# Swapping side chains on a minibinder for an archaeal ferredoxin-domain protein

Our target was a (2Fe-2S) ferredoxin domain-containing protein from Archaeoglobi, possibly a single domain of it. The site spanned a loop rich in glycine and cysteine, a charged helix, and a strand running into a polar loop.

The target sequence: MRIGIKYCGGCNESYKREMIEEILKRELKNCQFFYSNNADLIVCISGCKKGCAAEKVSGNFVHFDEWVGEDKVLTKIKAKLSELLRS

The starting binder, 70 residues long: SRKKRLFRRFYRHEKKERKLHIRYVNKLKEELRNARGDKKLERIVRRDIADAYEDFYKHMYEHYEKIKNQ

Backbone model:
């Protein structure tokens, strides 16, 4: 599974966006990580509720716009990965 | 003053955001190098690089203008 990491340009950041990338890379060791749109799933990481990282994204994506804790980050991404593997 | 304090916070925020932006674009440039010879993939990655620059400067410009116009 190829996962693309997409950041927004920054607004009033309410959490450290890199923490989500670090969690995913640590816990999803059987996935390849990229930063371009040439991926099976795009993880959009916005710093605030404007959600700018999810703009212009087509295809399969998951969007984070606040810090929800490590468990919820993993639950959300694993649910999406399971959905994609079934199709 | 209030406005001077707001600009100081803005420049501190911009410095932090620029560090992430540079790291992100450098990763994209690495992917561009790895895509050498694949014209379709090169085009995709070049577009992503351009979008990253546009998004960063748009956000910084808009934030600066909000403080200036208060």
């Amino acid at each position: 599974m190829r996962i693309g990491i997409k950041y927004c340009g920054g607004c009033n950041e309410s959490y450290k966006r890199e923490m989500i990338e670090e969690i995913l890379k640590r816990e999803l060791k059987n996935c390849q990580f990229f930063y371009s749109n040439n991926a099976d799933l795009i993880v959009c990481i916005s710093g605030c509720k404007k959600g700018c990282a999810a703009e212009k994204v087509s295809g399969n994506f998951v969007h984070f716009d606040e810090w929800v804790g490590e468990d919820k980050v993993l639950t959300k991404i694993k649910a999406k990965l399971s959905e994609l593997l079934r199709s | 003053s209030r406005k001077k304090r707001l600009f100081r916070r803005f420049y501190r925020h911009e410095k932090k955001e620029r560090k992430l932006h540079i790291r992100y674009v450098n990763k994209l440039k690495e992917e561009l190098r790895n895509a050498r010879g694949d014209k379709k993939l090169e085009r995709i990655v070049r577009r992503d690089i351009a979008d990253a620059y546009e998004d960063f400067y748009k956000h910084m410009y808009e934030h600066y203008e909000k403080i200036k116009n208060q």

Every structure and outcome we'll discuss was computed, and none came from an experiment.

At the start, the binder's first helix laid Leu20, Tyr24 and Leu28 along target Tyr7 and Tyr35. Its second helix ran from target Asn38 to the loop around Gly9. Each trial made one or two swaps in the best binder so far, which we'll call the reference.

## Trial 1: L28V and I44L

With L28V and I44L, the design ranked far lower. In the reference, binder Leu28 rested against target Tyr35 and Ser36, while binder Ile44 grazed target Asn37 and Asn38. The shorter valine may have fallen short of its partners, but the variant could not be placed reliably, and we can't separate the swaps.

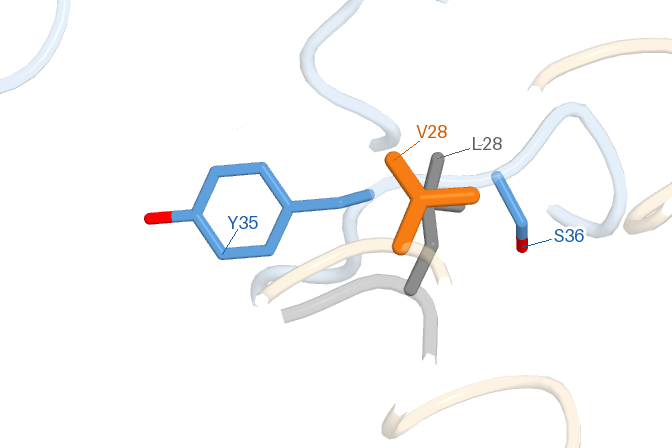
L28V beside target Tyr35 and Ser36, with the old side chain gray, the new one orange and target residues blue. Only one of the repeated predictions is pictured each time, with dashes for its possible hydrogen bonds; the text counts only contacts that most of the models share.

## Trial 2: E31H

E31H, in the first helix, was predicted to bind far worse. The glutamate had lain against target Phe34 and Tyr35, hydrogen bonding to Ser36 and to the backbone of Tyr35 and Ser36. Histidine gave no trustworthy complex, perhaps because its ring could not reproduce a carboxylate's bonding geometry.

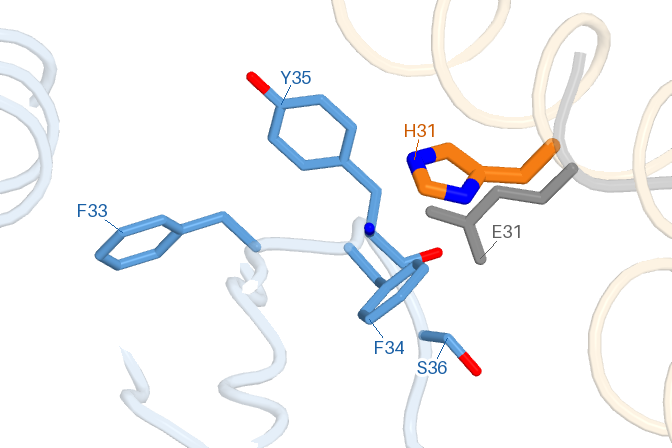
E31H with target Phe33, Phe34, Tyr35 and Ser36.

## Trial 3: E31K

What about E31K? The modelled interaction again became far weaker, with no dependable placement. Lysine's charged amine cannot accept hydrogen bonds, so both results suggest that this edge of the target suited an acceptor shaped like glutamate.

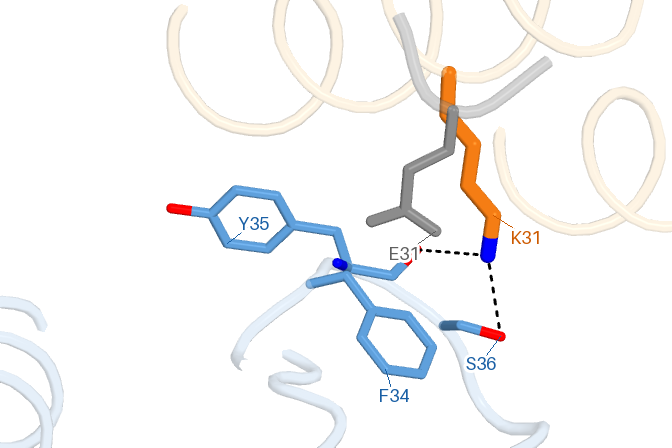
E31K with target Phe34, Tyr35 and Ser36.

## Trial 4: D48N and F56Q

On the second helix, D48N and F56Q left the ranking about level, and neither was kept. Binder Asn48 preserved aspartate's hydrogen bond to the backbone of target Asn37, trading its other contacts there for packing against Ser36. Binder Gln56 only brushed target Gly9, where phenylalanine had sat closely. Apparently those contacts were dispensable, unless the swaps offset each other.

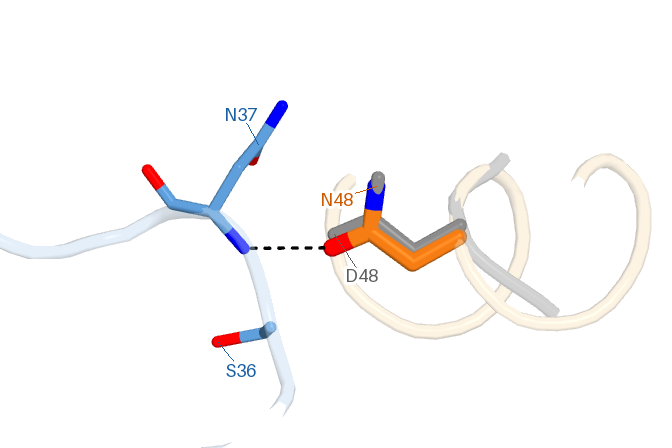
D48N with target Ser36 and Asn37.

## Trial 5: E17H and D55M

The pair E17H and D55M was computed to be roughly neutral. Binder Glu17 had touched target Gly10 and formed a salt bridge with Arg17, though near the like-charged Glu13; histidine made no lasting contact. Binder Met55 exchanged aspartate's hydrogen bond to the target's Gly9 backbone for packing against Cys8 and Cys52. Elsewhere, binder Glu54 gained a salt bridge to target Lys56. Gains and losses may have balanced, and the starting design remained the reference.

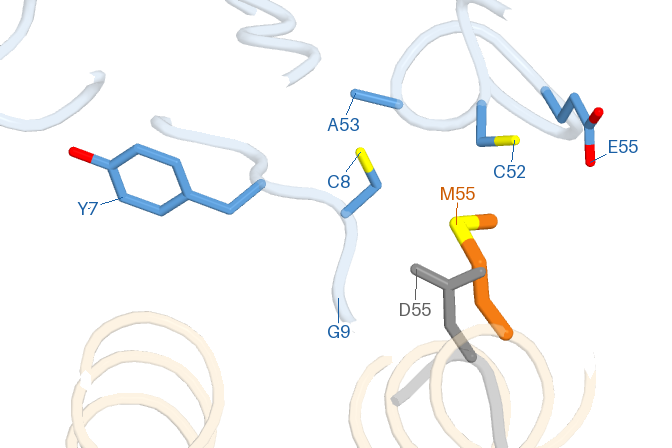
D55M with target Cys8, Gly9, Cys52 and their neighbors.

## Trial 6: D48S and H63E

D48S with H63E was predicted to bind better, and both swaps were carried forward. Binder Ser48 retained the bond to the backbone of target Asn37 and settled against Ser36. Binder His63 had skimmed target Asn12, whereas glutamate found no regular partner.

Meanwhile, binder Ile44 and Val45 came to rest on target Asn37 and Ser36, respectively. A small serine may have let the helix approach this loop, though neither swap was tried alone.

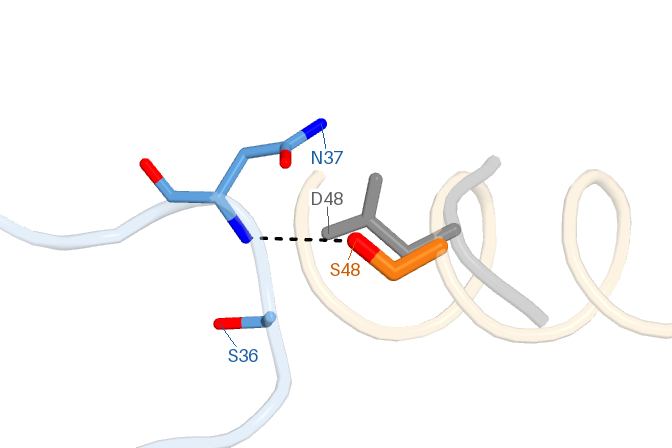
D48S with target Ser36 and Asn37.

## Trial 7: L28S

Against this new reference, L28S ranked far lower. No reliable complex emerged, so we can only reason from what was removed. Leucine had covered target Tyr35 and Ser36, and a small polar serine would offer little to that aromatic ring.

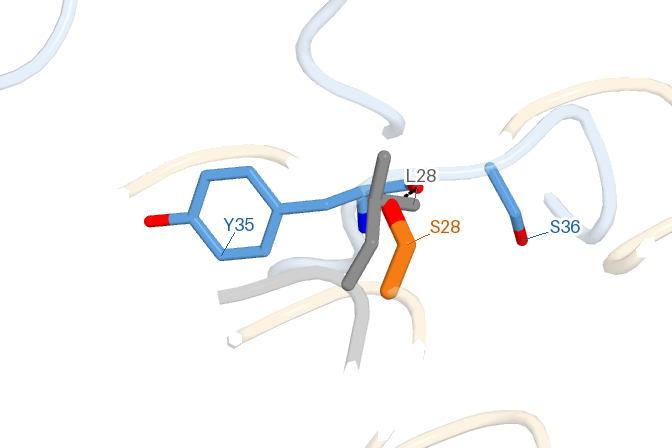
L28S with target Tyr35 and Ser36.

## Trial 8: L20E

L20E was computed to be unfavorable. Binder Leu20 had nestled among target Tyr7, Arg17 and Glu18. Glutamate gave up that packing and brought a negative charge near target Glu13 and Glu18, probably adding repulsion to the loss.

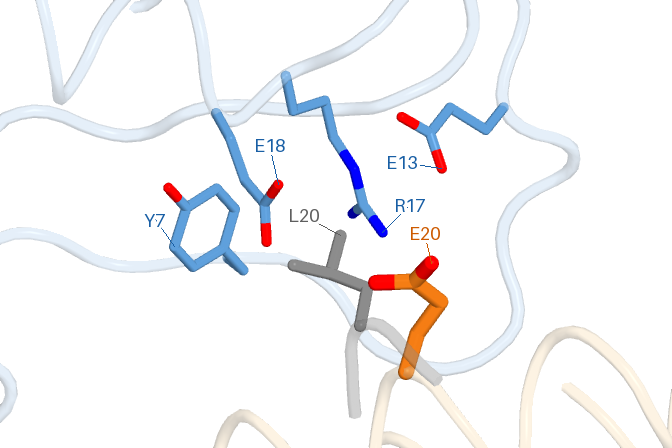
L20E with target Tyr7, Glu13, Arg17 and Glu18.

## Trial 9: L20R

Now take the opposite charge: L20R was predicted to bind far worse than the reference. Arginine did form salt bridges with target Glu13 and Glu18, but it sat near the positive Arg17 and lost leucine's packing. Since both charges ranked lower, nonpolar contact probably mattered more here than charge pairing.

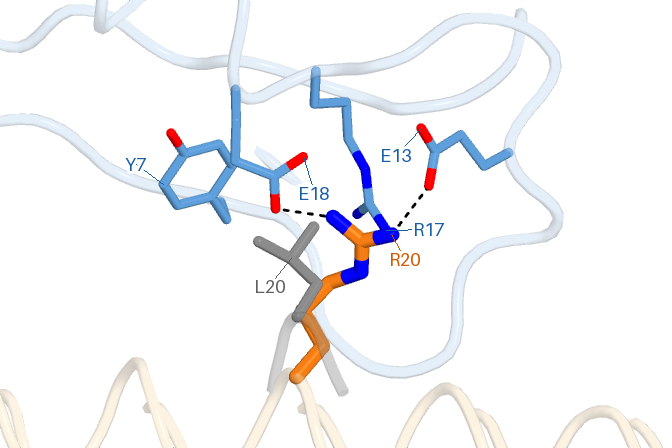
L20R with target Tyr7, Glu13, Arg17 and Glu18.

## Trial 10: R23Y

With R23Y, the modelled interaction grew stronger, and this design became the reference. On the binder's first helix, Arg23 had formed a salt bridge with target Glu18. Tyrosine instead leaned on target Glu21 and hydrogen bonded to Glu21 and Tyr35. A rigid ring tipped with a hydroxyl offers both packing and polar bonding, which plausibly outweighed a flexible ion pair.

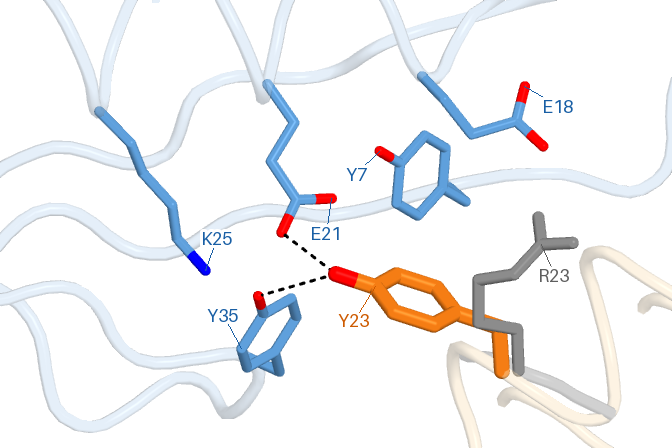
R23Y with target Tyr7, Glu18, Glu21, Lys25 and Tyr35.

## Trial 11: Y53N

Y53N, in the second helix, ranked higher and was kept. Neither side chain consistently touched the target, so direct contacts don't explain this. Elsewhere, binder Asp55 gained packing against target Cys8, binder Glu17 no longer sat near target Glu13, and binder His13 lost its bond to the backbone of target Cys11. The binder may have seated itself a little differently.

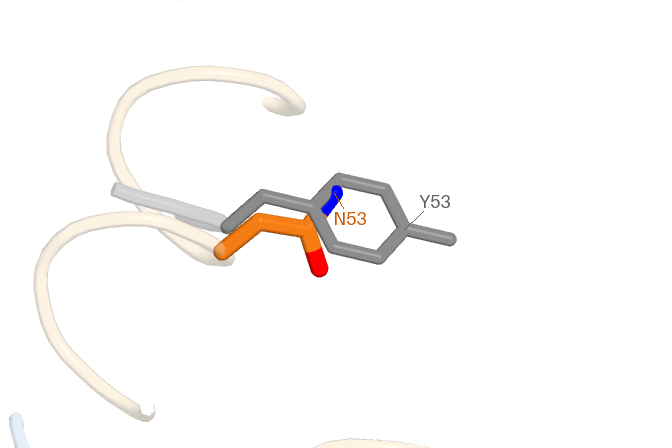
Y53N, with no target residue near enough to draw.

## Trial 12: K16F and M60Y

Together, K16F and M60Y were expected to hurt binding. These positions, one on each helix, had no stable target contact before or after. Yet binder His13 and Glu17 lost hydrogen bonds to the backbone of target Gly10, and binder Asp55 came away from target Cys8. Either new ring might have disturbed the fit indirectly.

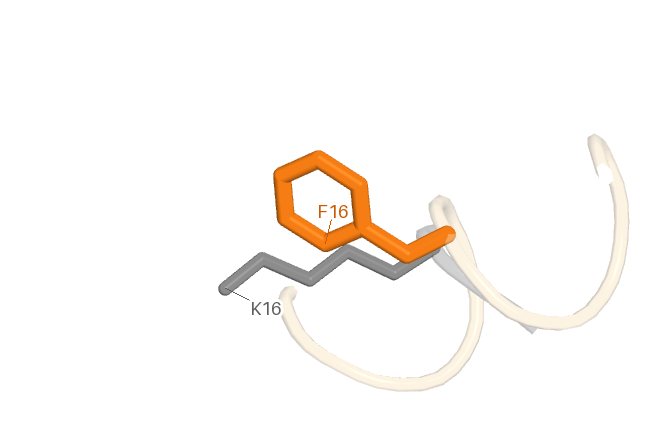
K16F, with no target residue close enough to show.

## Trial 13: L28F and E62K

Combining L28F and E62K made the modelled interaction far weaker. Binder Phe28 still lay against target Tyr35 and Ser36, but binder Lys62 lost the salt bridge that glutamate had made with target Lys50. Hydrogen bonds to target Gly10 also disappeared, as did binder Tyr23's bond to target Tyr35. The extra bulk, the charge reversal or both could have been responsible.

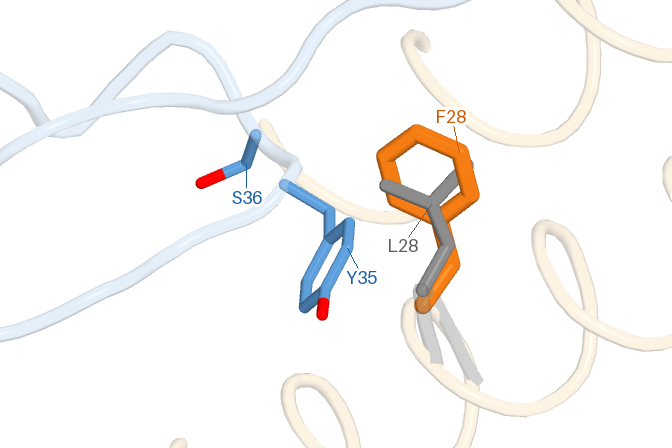
L28F with target Tyr35 and Ser36.

## Trial 14: Y23L

Y23L was computed to be strongly unfavorable. Leucine kept none of tyrosine's contacts with target Glu21 and Tyr35, and next door, binder Tyr24 lost touch with target Lys6. That supports the idea that this position depended on reach and a polar tip, which leucine lacks.

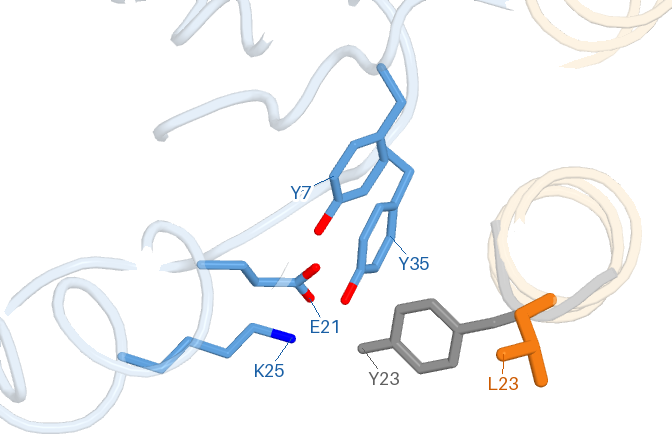
Y23L with target Tyr7, Glu21, Lys25 and Tyr35.

## Trial 15: L20F

The L20F design ranked lower. Phenylalanine met the same target residues as leucine: Tyr7, Arg17 and Glu18. But one helical turn away, binder Tyr23 lost its packing against target Glu21 and its bond to Tyr35. The larger side chain may have held its place at a neighbor's expense.

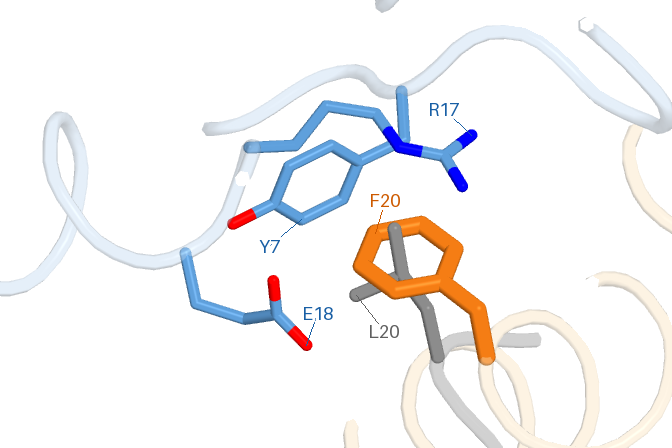
L20F with target Tyr7, Arg17 and Glu18.

## Trial 16: D55W

D55W was predicted to bind worse. Binder Asp55 had touched target Cys8 and hydrogen bonded to the Gly9 backbone, while tryptophan rested only on target Cys52. Binder Ile44 also parted from target Asn37. Recall that methionine lost the same hydrogen bond in a roughly neutral pair of swaps, so bulk or the lost Cys8 contact may have contributed here.

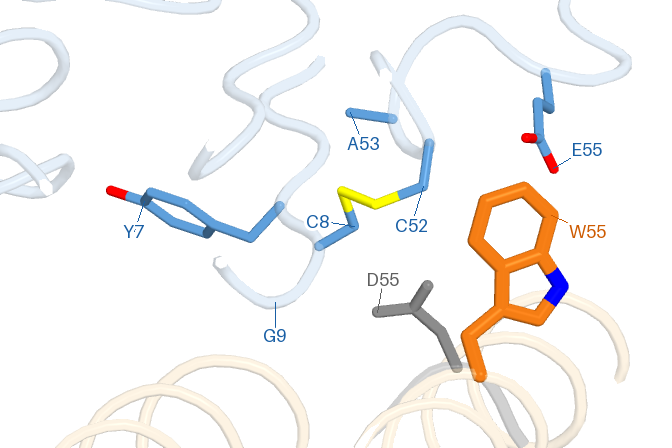
D55W with target Cys8, Gly9, Cys52 and their neighbors.

## The design with R23Y, D48S, Y53N and H63E

The best design came from trial 11. It carried R23Y, D48S, Y53N and H63E and ranked far higher than the start, with a confidently predicted interface.

Its sequence: SRKKRLFRRFYRHEKKERKLHIYYVNKLKEELRNARGDKKLERIVRRSIADANEDFYKHMYEEYEKIKNQ

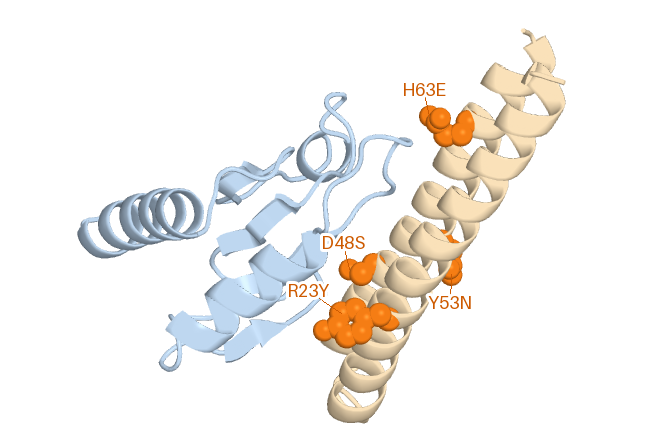
The final complex, with the target pale blue, the binder pale orange and the side chains changed from the start as orange spheres.

So what did this target want? On the binder's first helix, the predictions favored medium-sized nonpolar side chains: Leu20 against target Tyr7, and Leu28 against target Tyr35. They also favored binder Tyr23, whose hydroxyl reached target Glu21 and Tyr35, and binder Glu31, whose carboxylate met the backbone of target Tyr35 and Ser36. Binder His13 and Tyr24 contacted the target too, but were never varied.

On the second helix, the preferred design had a small Ser48 by target Ser36, a compact Asp55 by target Cys8 and Gly9, and an acidic Glu62 facing target Lys50, although positions 48 and 62 were only changed alongside others. Away from the interface, binder Asn53 was favored over tyrosine.

The predictions argued against charge or extra bulk at binder position 20, leucine at 23, serine at 28, histidine or lysine at 31, and tryptophan at 55. Overall, they favored side chains sized to fit while leaving their neighbors' contacts intact.